# Mutating a minibinder against an FkbM methyltransferase domain protein

The target was a methyltransferase FkbM domain-containing protein from Magnetovibrio sp.

Target sequence: MSYFNFSKKINNNDVKIIFELGSRDLIDAIKLLKNYKNSKIYSFECNPDCLIECRKNLSKLPENLKNKLFLIEKAVSLTNDDITFYPFDLTKYNNMGASSLFKIDFSLRDKSDMDYNRPNPQKEIKVQGIRLDSFVDEQKIKNIDLLCIDLQGYELNALKSLGKYLHKVKYIITECSITSTYTNGAVFTELNEYLNKYNFKYITSNRFGDNFPDLKLTGYSEFDALFINETTTKT

Starting binder: MSPEARRMLRYLIRKIERKLRKARELGADDKDMDLVRQAGGYDLMEFLLEQGVSEEEIRAAFREVFGEHADRIYAKVKDLRQ

Backbone model:
């Protein structure tokens, strides 16, 4: 996730509360803290293998950064119940970043991908789910200023889990898919249409900038996009 | 750069080349081909910066992958990272 490519488009003084959805190893969250020095970060991760790395990297931080970074060991979900999660089996496949709440549909994979012909590498485990609006209520958070999403196809559902709080978010950086890699995963057009209802506008992306190509011709399935809420920002 | 990083670099370059060929096969015009180059160039630069290689080495890799387009694509990718 290329959060820092968008920093020129984000007013640093606007950003006090950051939610990161999909911590992986927390390295990007730590970089966000250093960039947004007056912020607190709530970072969500449910994959046990990723959480090992998250805790390791968190333990290395000086206390003044640790007290600003809150690791939430739960899956962002449409329910607060336990849910099934599909992490990669690392004994067969070294790709922690591809884990999702959705199963991978390997028939949608590009045949040139080095993983195309491997057996399905995902396993099933139970993890604790949380709706983001429930979390915001429980923590008594007034608003989220910057929302960073990388949930491998679950991005639209994470936005829906914010409920009424989505209107108050200022900036969204989200991974987008052109075609679904995951069963039931949302594609960019669905994300864009949903966000437009809440006054968010696509501003730029890490792969294409402010250009919007015929994405099916690019051969890339994923990119990171910045959306800005025109109601809650002065742009 | 480690032998493992060199193997990953070669894999990344081949992936970019395959995507460029596929885009042309699907009828991409010159504008869309540049966007595919830009997307691949972004990944290439990000990888090489993580390896700590020099700017000259990054430019050489761009010349290998993008040929006559290399300087333009390098400039576009640098601008995106700003």
């Amino acid at each position: 996730m290329s959060y820092f490519n968008f920093s020129k488009k984000i007013n640093n003084n606007d950003v006090k509360i950051i939610f990161e959805l999909g911590s992986r190893d927390l390295i990007d969250a730590i970089k966000l803290l250093k960039n947004y020095k007056n912020s607190k970060i709530y970072s969500f991760e449910c994959n046990p293998d990723c959480l090992i790395e998250c805790r390791k990297n968190l333990s290395k931080l000086p206390e003044n950064l640790k007290n600003k970074l809150f690791l939430i060991e739960k899956a962002v979900s449409l329910t607060n119940d336990d849910i099934t999660f599909y992490p990669f089996d690392l004994t067969k496949y070294n790709n922690m970043g591809a884990s999702s709440l959705f199963k991978i549909d390997f028939s949608l994979r590009d045949k040139s991908d080095m993983d195309y012909n491997r057996p399905n590498p995902q396993k099933e485990i139970k993890v604790q789910g949380i709706r983001l609006d429930s979390f915001v209520d429980e923590q008594k958070i007034k608003n989220i200023d910057l929302l960073c999403i990388d949930l491998q196809g679950y991005e639209l559902n994470a936005l829906k889990s914010l409920g009424k709080y989505l209107h108050k978010v200022k900036y969204i950086i989200t991974e987008c898919s052109i075609t679904s890699t995951y069963t039931n995963g949302a594609v960019f057009t669905e994300l864009n249409e949903y966000l437009n209802k809440y006054n968010f506008k696509y501003i730029t992306s890490n792969r294409f900038g402010d250009n919007f190509p015929d994405l099916k011709l690019t051969g890339y399935s994923e990119f990171d996009a910045l959306f800005i809420n025109e109601t809650t920002t002065k742009t | 750069m480690s032998p493992e990083a060199r193997r990953m670099l070669r894999y990344l370059i081949r992936k970019i080349e395959r995507k460029l060929r596929k885009a042309r096969e699907l009828g991409a015009d010159d504008k869309d081909m540049d966007l595919v180059r830009q997307a691949g160039g972004y990944d290439l630069m990000e990888f090489l910066l993580e390896q700590g290689v020099s700017e000259e080495e990054i430019r050489a890799a761009f010349r290998e992958v993008f040929g006559e387009h290399a300087d333009r694509i390098y400039a576009k990718v640098k601008d995106l990272r700003q």

All structures and binding effects here are model predictions, so experiments might tell a different story.

## Round 1: K19R

Lys19, in binder helix 1, had no reliable contacts because the starting design lacked a settled pose. In predicted binding, K19R was an improvement, and the variant became the incumbent. Arg19 hydrogen-bonded to and packed against the target's Tyr220. Arginine's flat, donor-rich tip probably suited this tyrosine better than lysine's amine.

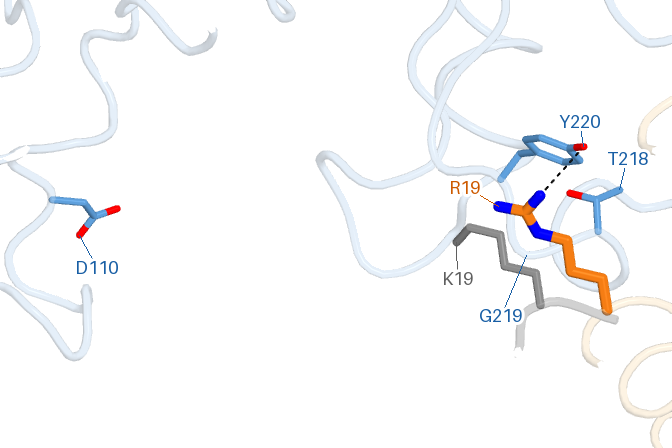
K19R near target Gly219 and Tyr220, with the old side chain gray, the new one orange and target residues blue. Each close-up shows one of several predicted models, with close polar atoms joined by dashes; the text goes by what most predictions agree on, which may be fewer bonds.

## Round 2: R19V

This mutation replaced the binder's arginine beside target Tyr220. The variant was predicted to bind less favorably than the incumbent and was dropped. No reliable pose remained, plausibly because valine has neither the reach nor the hydrogen-bond donors.

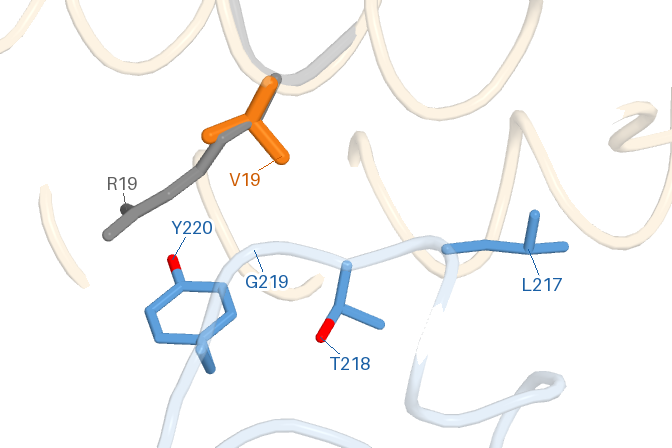
R19V, overlaid on the earlier pose, near target Gly219 and Tyr220.

## Round 3: D32M+A39P

In binder helix 2, Asp32 lay against target Pro213 and Leu217, while Ala39 touched target Phe208 and Tyr220, hydrogen-bonding to the latter through its backbone. The pair was predicted to impair binding severely and was discarded. The pose became uncertain. Proline may have distorted the helix, though methionine could share the blame.

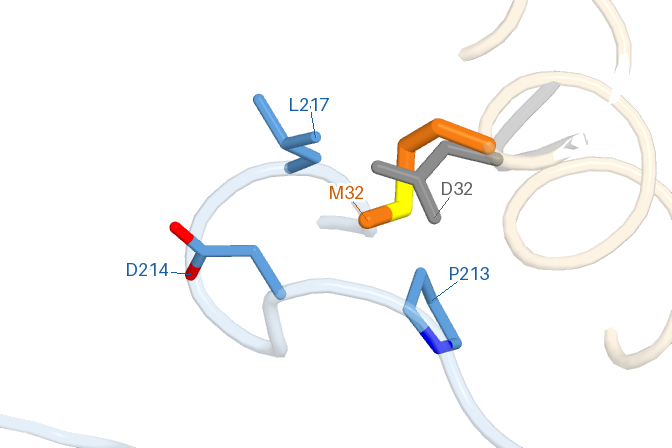
D32M, overlaid on the earlier pose, near target Pro213, Asp214 and Leu217.

## Round 4: L26F+G40I+Y42N

The binder's Leu26 rested on target Leu217, its Gly40 grazed target Tyr220, and its Tyr42 hydrogen-bonded to target Asn5 and leaned on Asn206. In computed binding, the trio was a large step backward, so the incumbent stayed. No dependable pose emerged. Crowding at 26 or 40 and the missing ring at 42 were all possible causes.

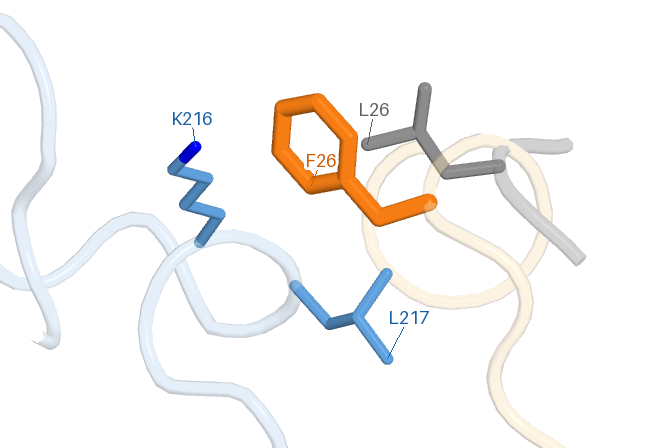
L26F, overlaid on the earlier pose, near target Lys216 and Leu217.

## Round 5: K22R+R81M

Neither Lys22 in binder helix 1 nor Arg81 in helix 4 touched the target consistently. The variant was predicted to bind far more favorably and became the incumbent. The new residues made no lasting contact either, but the binder's Arg19 gained a hydrogen bond to the backbone of target Gly219, and its Tyr42 and Leu80 settled against target Arg207. The benefit was presumably indirect and could not be assigned to either mutation.

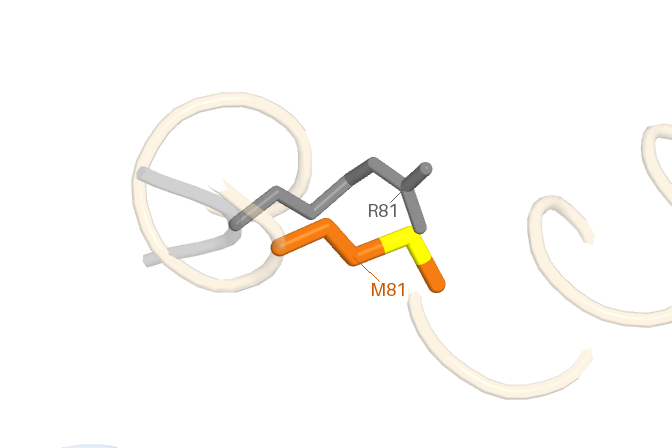
R81M, with no target residue close enough to be drawn.

## Round 6: D32N+L35Y+Y42H

Along binder helix 2, Asp32 touched target Pro213, Leu35 touched target Asn211 and Pro213, and Tyr42 engaged target Asn5, Asn206 and Arg207. Together, the mutations weakened predicted binding and were not kept. Asn32 hydrogen-bonded to the backbone of target Asp214, and Tyr35 additionally reached target Phe208. His42, however, held only a hydrogen bond to the backbone of target Asn206, and the smaller ring's lost packing may have outweighed those gains.

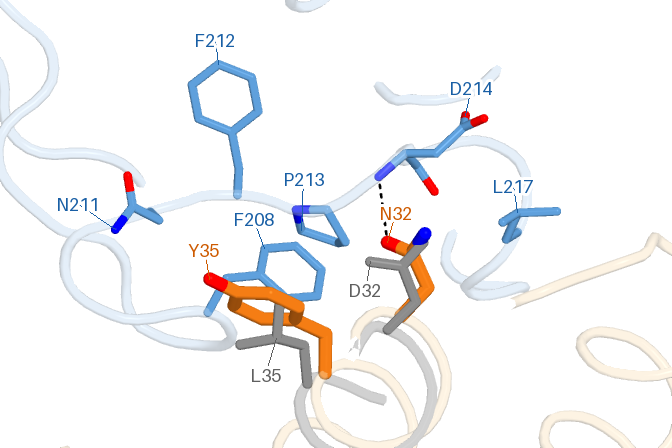
L35Y and D32N near target Phe208, Asn211, Pro213 and Asp214.

## Round 7: D32E+A39G

The binder's Asp32 sat on target Pro213, and its Ala39 nestled among target Arg207, Phe208 and Tyr220. The pair was a major predicted setback and was rejected. The model found no convincing pose. Glycine removes a packing methyl and loosens helices, while glutamate lengthens the side chain; either could have mattered.

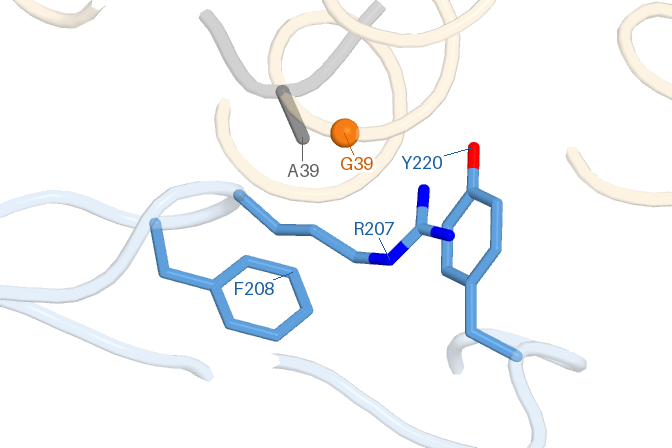
A39G near target Arg207, Phe208 and Tyr220.

## Round 8: L26I

Leu26, in binder helix 1, packed against target Leu217. The variant was computed to bind much less favorably, leaving the incumbent in place. Ile26 still touched target Leu217, but the binder's Asp32 and Leu35 shifted from target Pro213 to other partners, and its Asp43 stopped packing on target Tyr220. Branching nearer the backbone may have nudged helix 2 out of position.

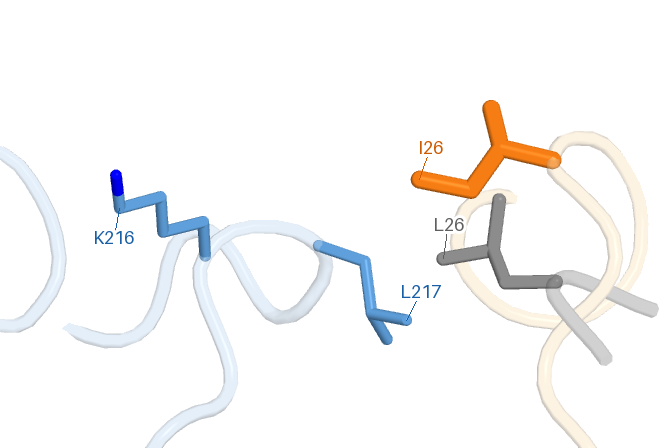
L26I near target Lys216 and Leu217.

## Round 9: E46F

Glu46, in binder helix 2, had no persistent target contact. E46F had essentially no effect on predicted binding and was not adopted. Phe46 found no partner either, and the binder's Tyr42 lost contact with target Arg207. A hydrophobic ring apparently offered little without a surface to cover.

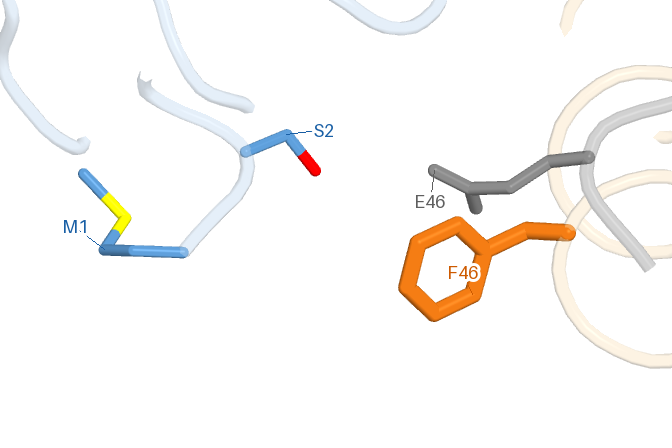
E46F near target Met1 and Ser2.

## Round 10: D32Q+Q38M

The binder's Asp32 touched target Pro213, while its Gln38 hydrogen-bonded to the backbone of target Arg207 and Phe208. Computed binding fell far below the incumbent's, and both mutations were dropped. The pose was no longer dependable. Methionine cannot replace an amide's hydrogen bonds, a likely cost, although the change at 32 was not tested separately.

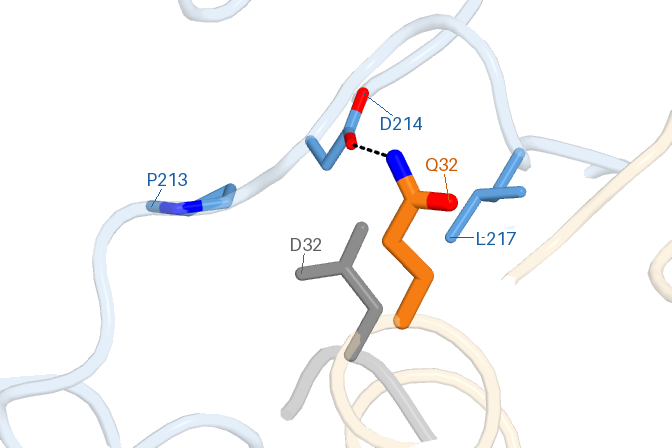
D32Q near target Pro213, Asp214 and Leu217.

## Round 11: Y42W

The binder's Tyr42 hydrogen-bonded to target Asn5 and packed against Asn206 and Arg207. The variant was predicted to bind more favorably, making it the incumbent. Trp42 gave up the hydrogen bond but lay against the same target residues. Broad aromatic coverage seemed to matter more here than a hydroxyl.

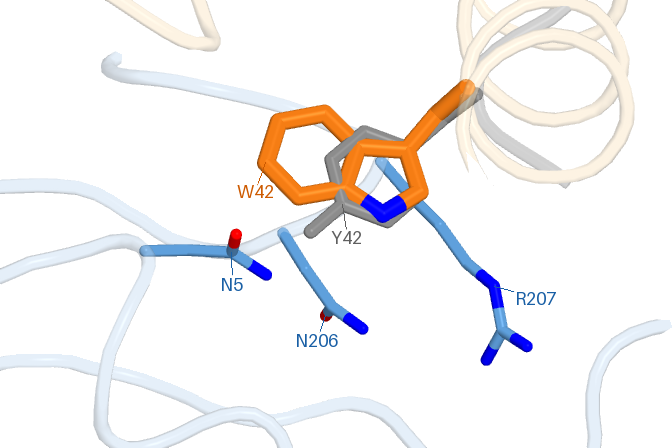
Y42W near target Asn5, Asn206 and Arg207.

## Round 12: A23F+V36Y+A39M

The binder's Ala23 brushed target Leu217, its Val36 touched target Thr218, and its Ala39 sat among target Arg207, Phe208 and Tyr220. These mutations sharply impaired modelled binding and were abandoned. No credible pose survived. Each enlarged a small side chain facing the target, suggesting overcrowding without revealing where.

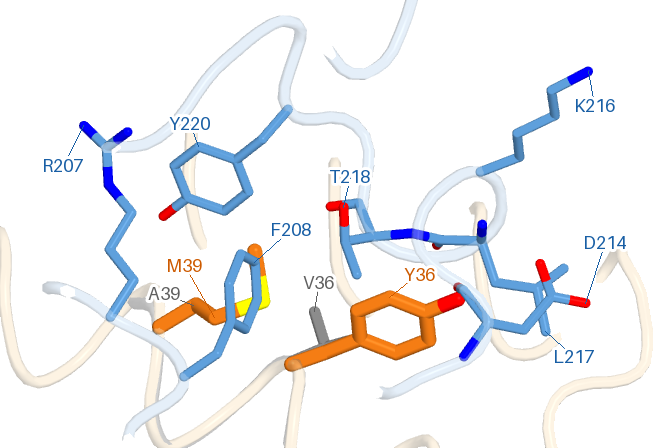
A39M and V36Y, overlaid on the earlier pose, near target Phe208, Thr218 and Tyr220.

## Round 13: L80Y

Leu80, in binder helix 4, rested on target Gly209. In predicted binding, L80Y was a step backward, and leucine stayed. Tyr80 spread across target Arg207, Phe208 and Gly209 and hydrogen-bonded to the Arg207 backbone, while the binder's Gln38 lost its own bond there. The added contacts may not have repaid that loss.

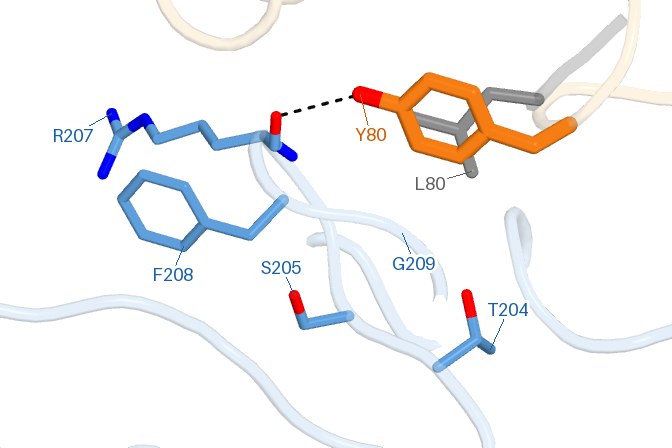
L80Y near target Arg207, Phe208 and Gly209.

## Round 14: L35S+V36I+D79E

The binder's Leu35 touched target Asn211 and Pro213, its Val36 touched target Thr218, and its Asp79 had no regular partner. The variant was computed to bind more favorably and took over as incumbent. Ser35 kept only target Pro213, Ile36 stayed on target Thr218, and Glu79 remained unengaged. The binder's Asp32 gained a hydrogen bond to the backbone of target Asp214. Helix 2 perhaps seated better, but no single mutation could be credited.

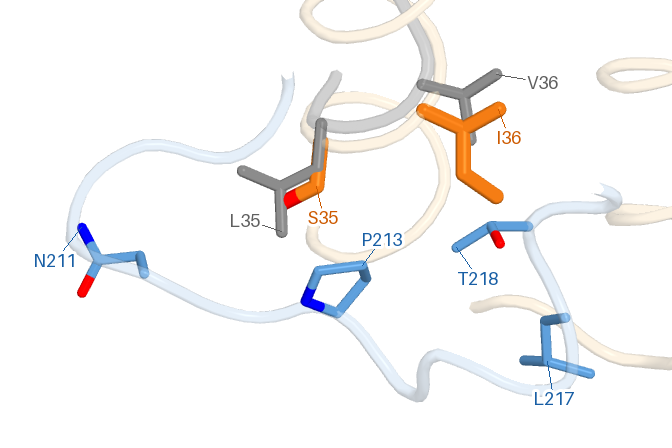
L35S and V36I near target Asn211, Pro213 and Thr218.

## Round 15: L80Y

In the new incumbent, Leu80 lay against target Arg207 and Gly209. L80Y again impaired predicted binding and was set aside. Tyr80 kept target Gly209 and hydrogen-bonded to target Asp210 but left Arg207, which gained a backbone hydrogen bond with the binder's Ala39. With different contacts and the same result in two backgrounds, tyrosine may simply have fitted this loop less well than leucine.

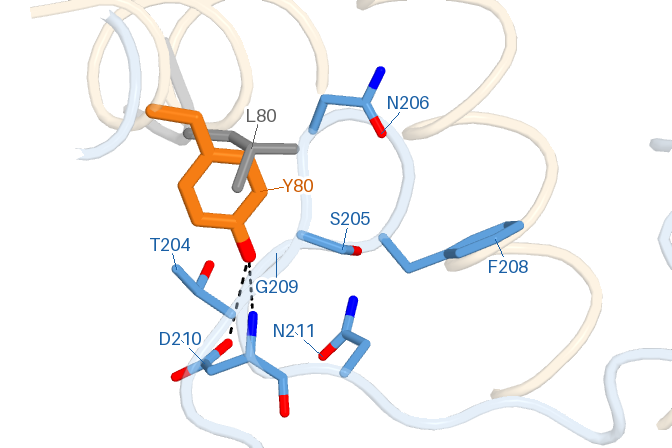
L80Y near target Phe208, Gly209 and Asp210.

## Round 16: R19W+S35F+W42L

The binder's Arg19 hydrogen-bonded to target Gly219 and Tyr220, its Ser35 touched target Pro213, and its Trp42 covered target Asn5, Asn206 and Arg207. The combination brought a steep decline in computed binding and was rejected. The pose became unreliable. Removing both the arginine and the aromatic ring at 42 probably hurt, though added bulk at 35 may have contributed.

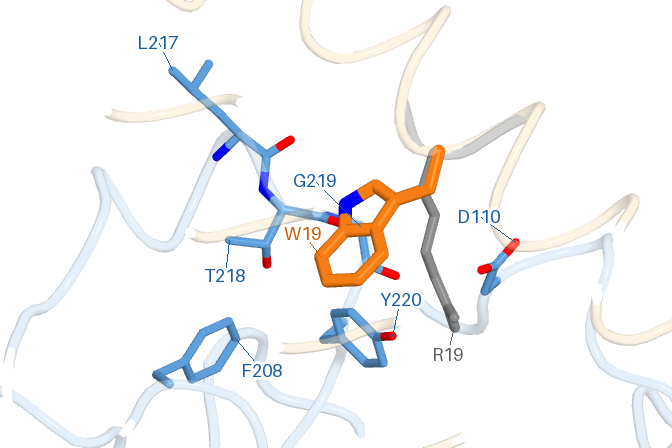
R19W, overlaid on the earlier pose, near target Gly219 and Tyr220.

## Round 17: W42N

The binder's Trp42 packed against target Asn5, Asn206 and Arg207. The variant was predicted to bind far less favorably, and the incumbent stood. Asn42 hydrogen-bonded to the backbone of target Arg207 but lost the packing. The binder's Gln38 and Asp32 also lost their hydrogen bonds to the target backbone, suggesting that the large ring had steadied the whole helix.

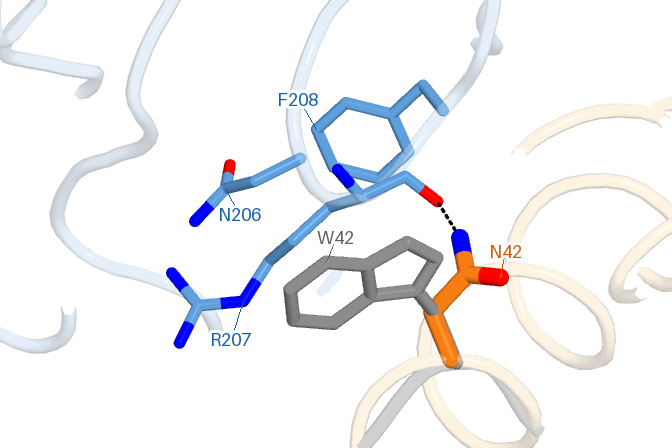
W42N, with the old binder overlaid on the new pose, near target Asn206, Arg207 and Phe208.

## The final design and what the target wants

The best design came from round 14 and carried K19R+K22R+L35S+V36I+Y42W+D79E+R81M. It had a confidently modelled interface and was predicted to bind far better than the start.

Final binder: MSPEARRMLRYLIRKIERRLRRARELGADDKDMDSIRQAGGWDLMEFLLEQGVSEEEIRAAFREVFGEHADRIYAKVKELMQ

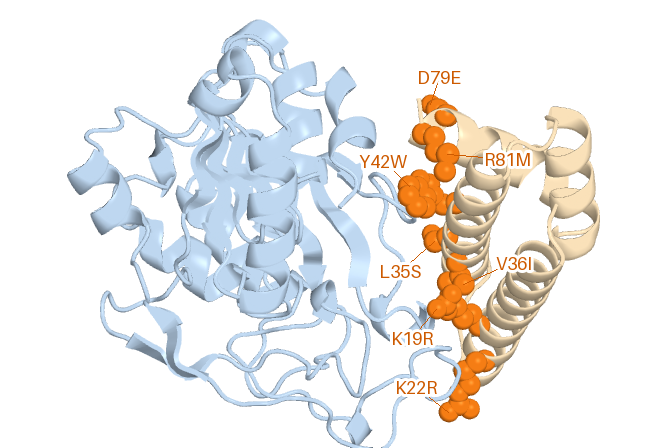
The final complex, with the target pale blue, the binder pale orange and side chains that differ from the start as orange spheres.

The predictions favored a binder that laid helix 2 along the target's stretch from Asn206 to Tyr220. Single mutations gave the clearest preferences: arginine at binder position 19 for target Gly219 and Tyr220, a broad aromatic ring at 42 for target Asn5, Asn206 and Arg207, and leucine at 26 and 80 for target Leu217 and Gly209, respectively.

Combined mutations suggested, less firmly, keeping the binder's Ala39 and Gly40 small beside target Tyr220, its Gln38 for backbone hydrogen bonds, and its Asp32, Ser35 and Ile36 along target Pro213 to Thr218. The binder's Asp43, which formed a salt bridge with target Arg207, and its Tyr11, which touched target Met114, went untested.

The predictions argued against shortening position 19, shrinking 42, placing isoleucine at 26 or tyrosine at 80, and crowding the small residues that face the target.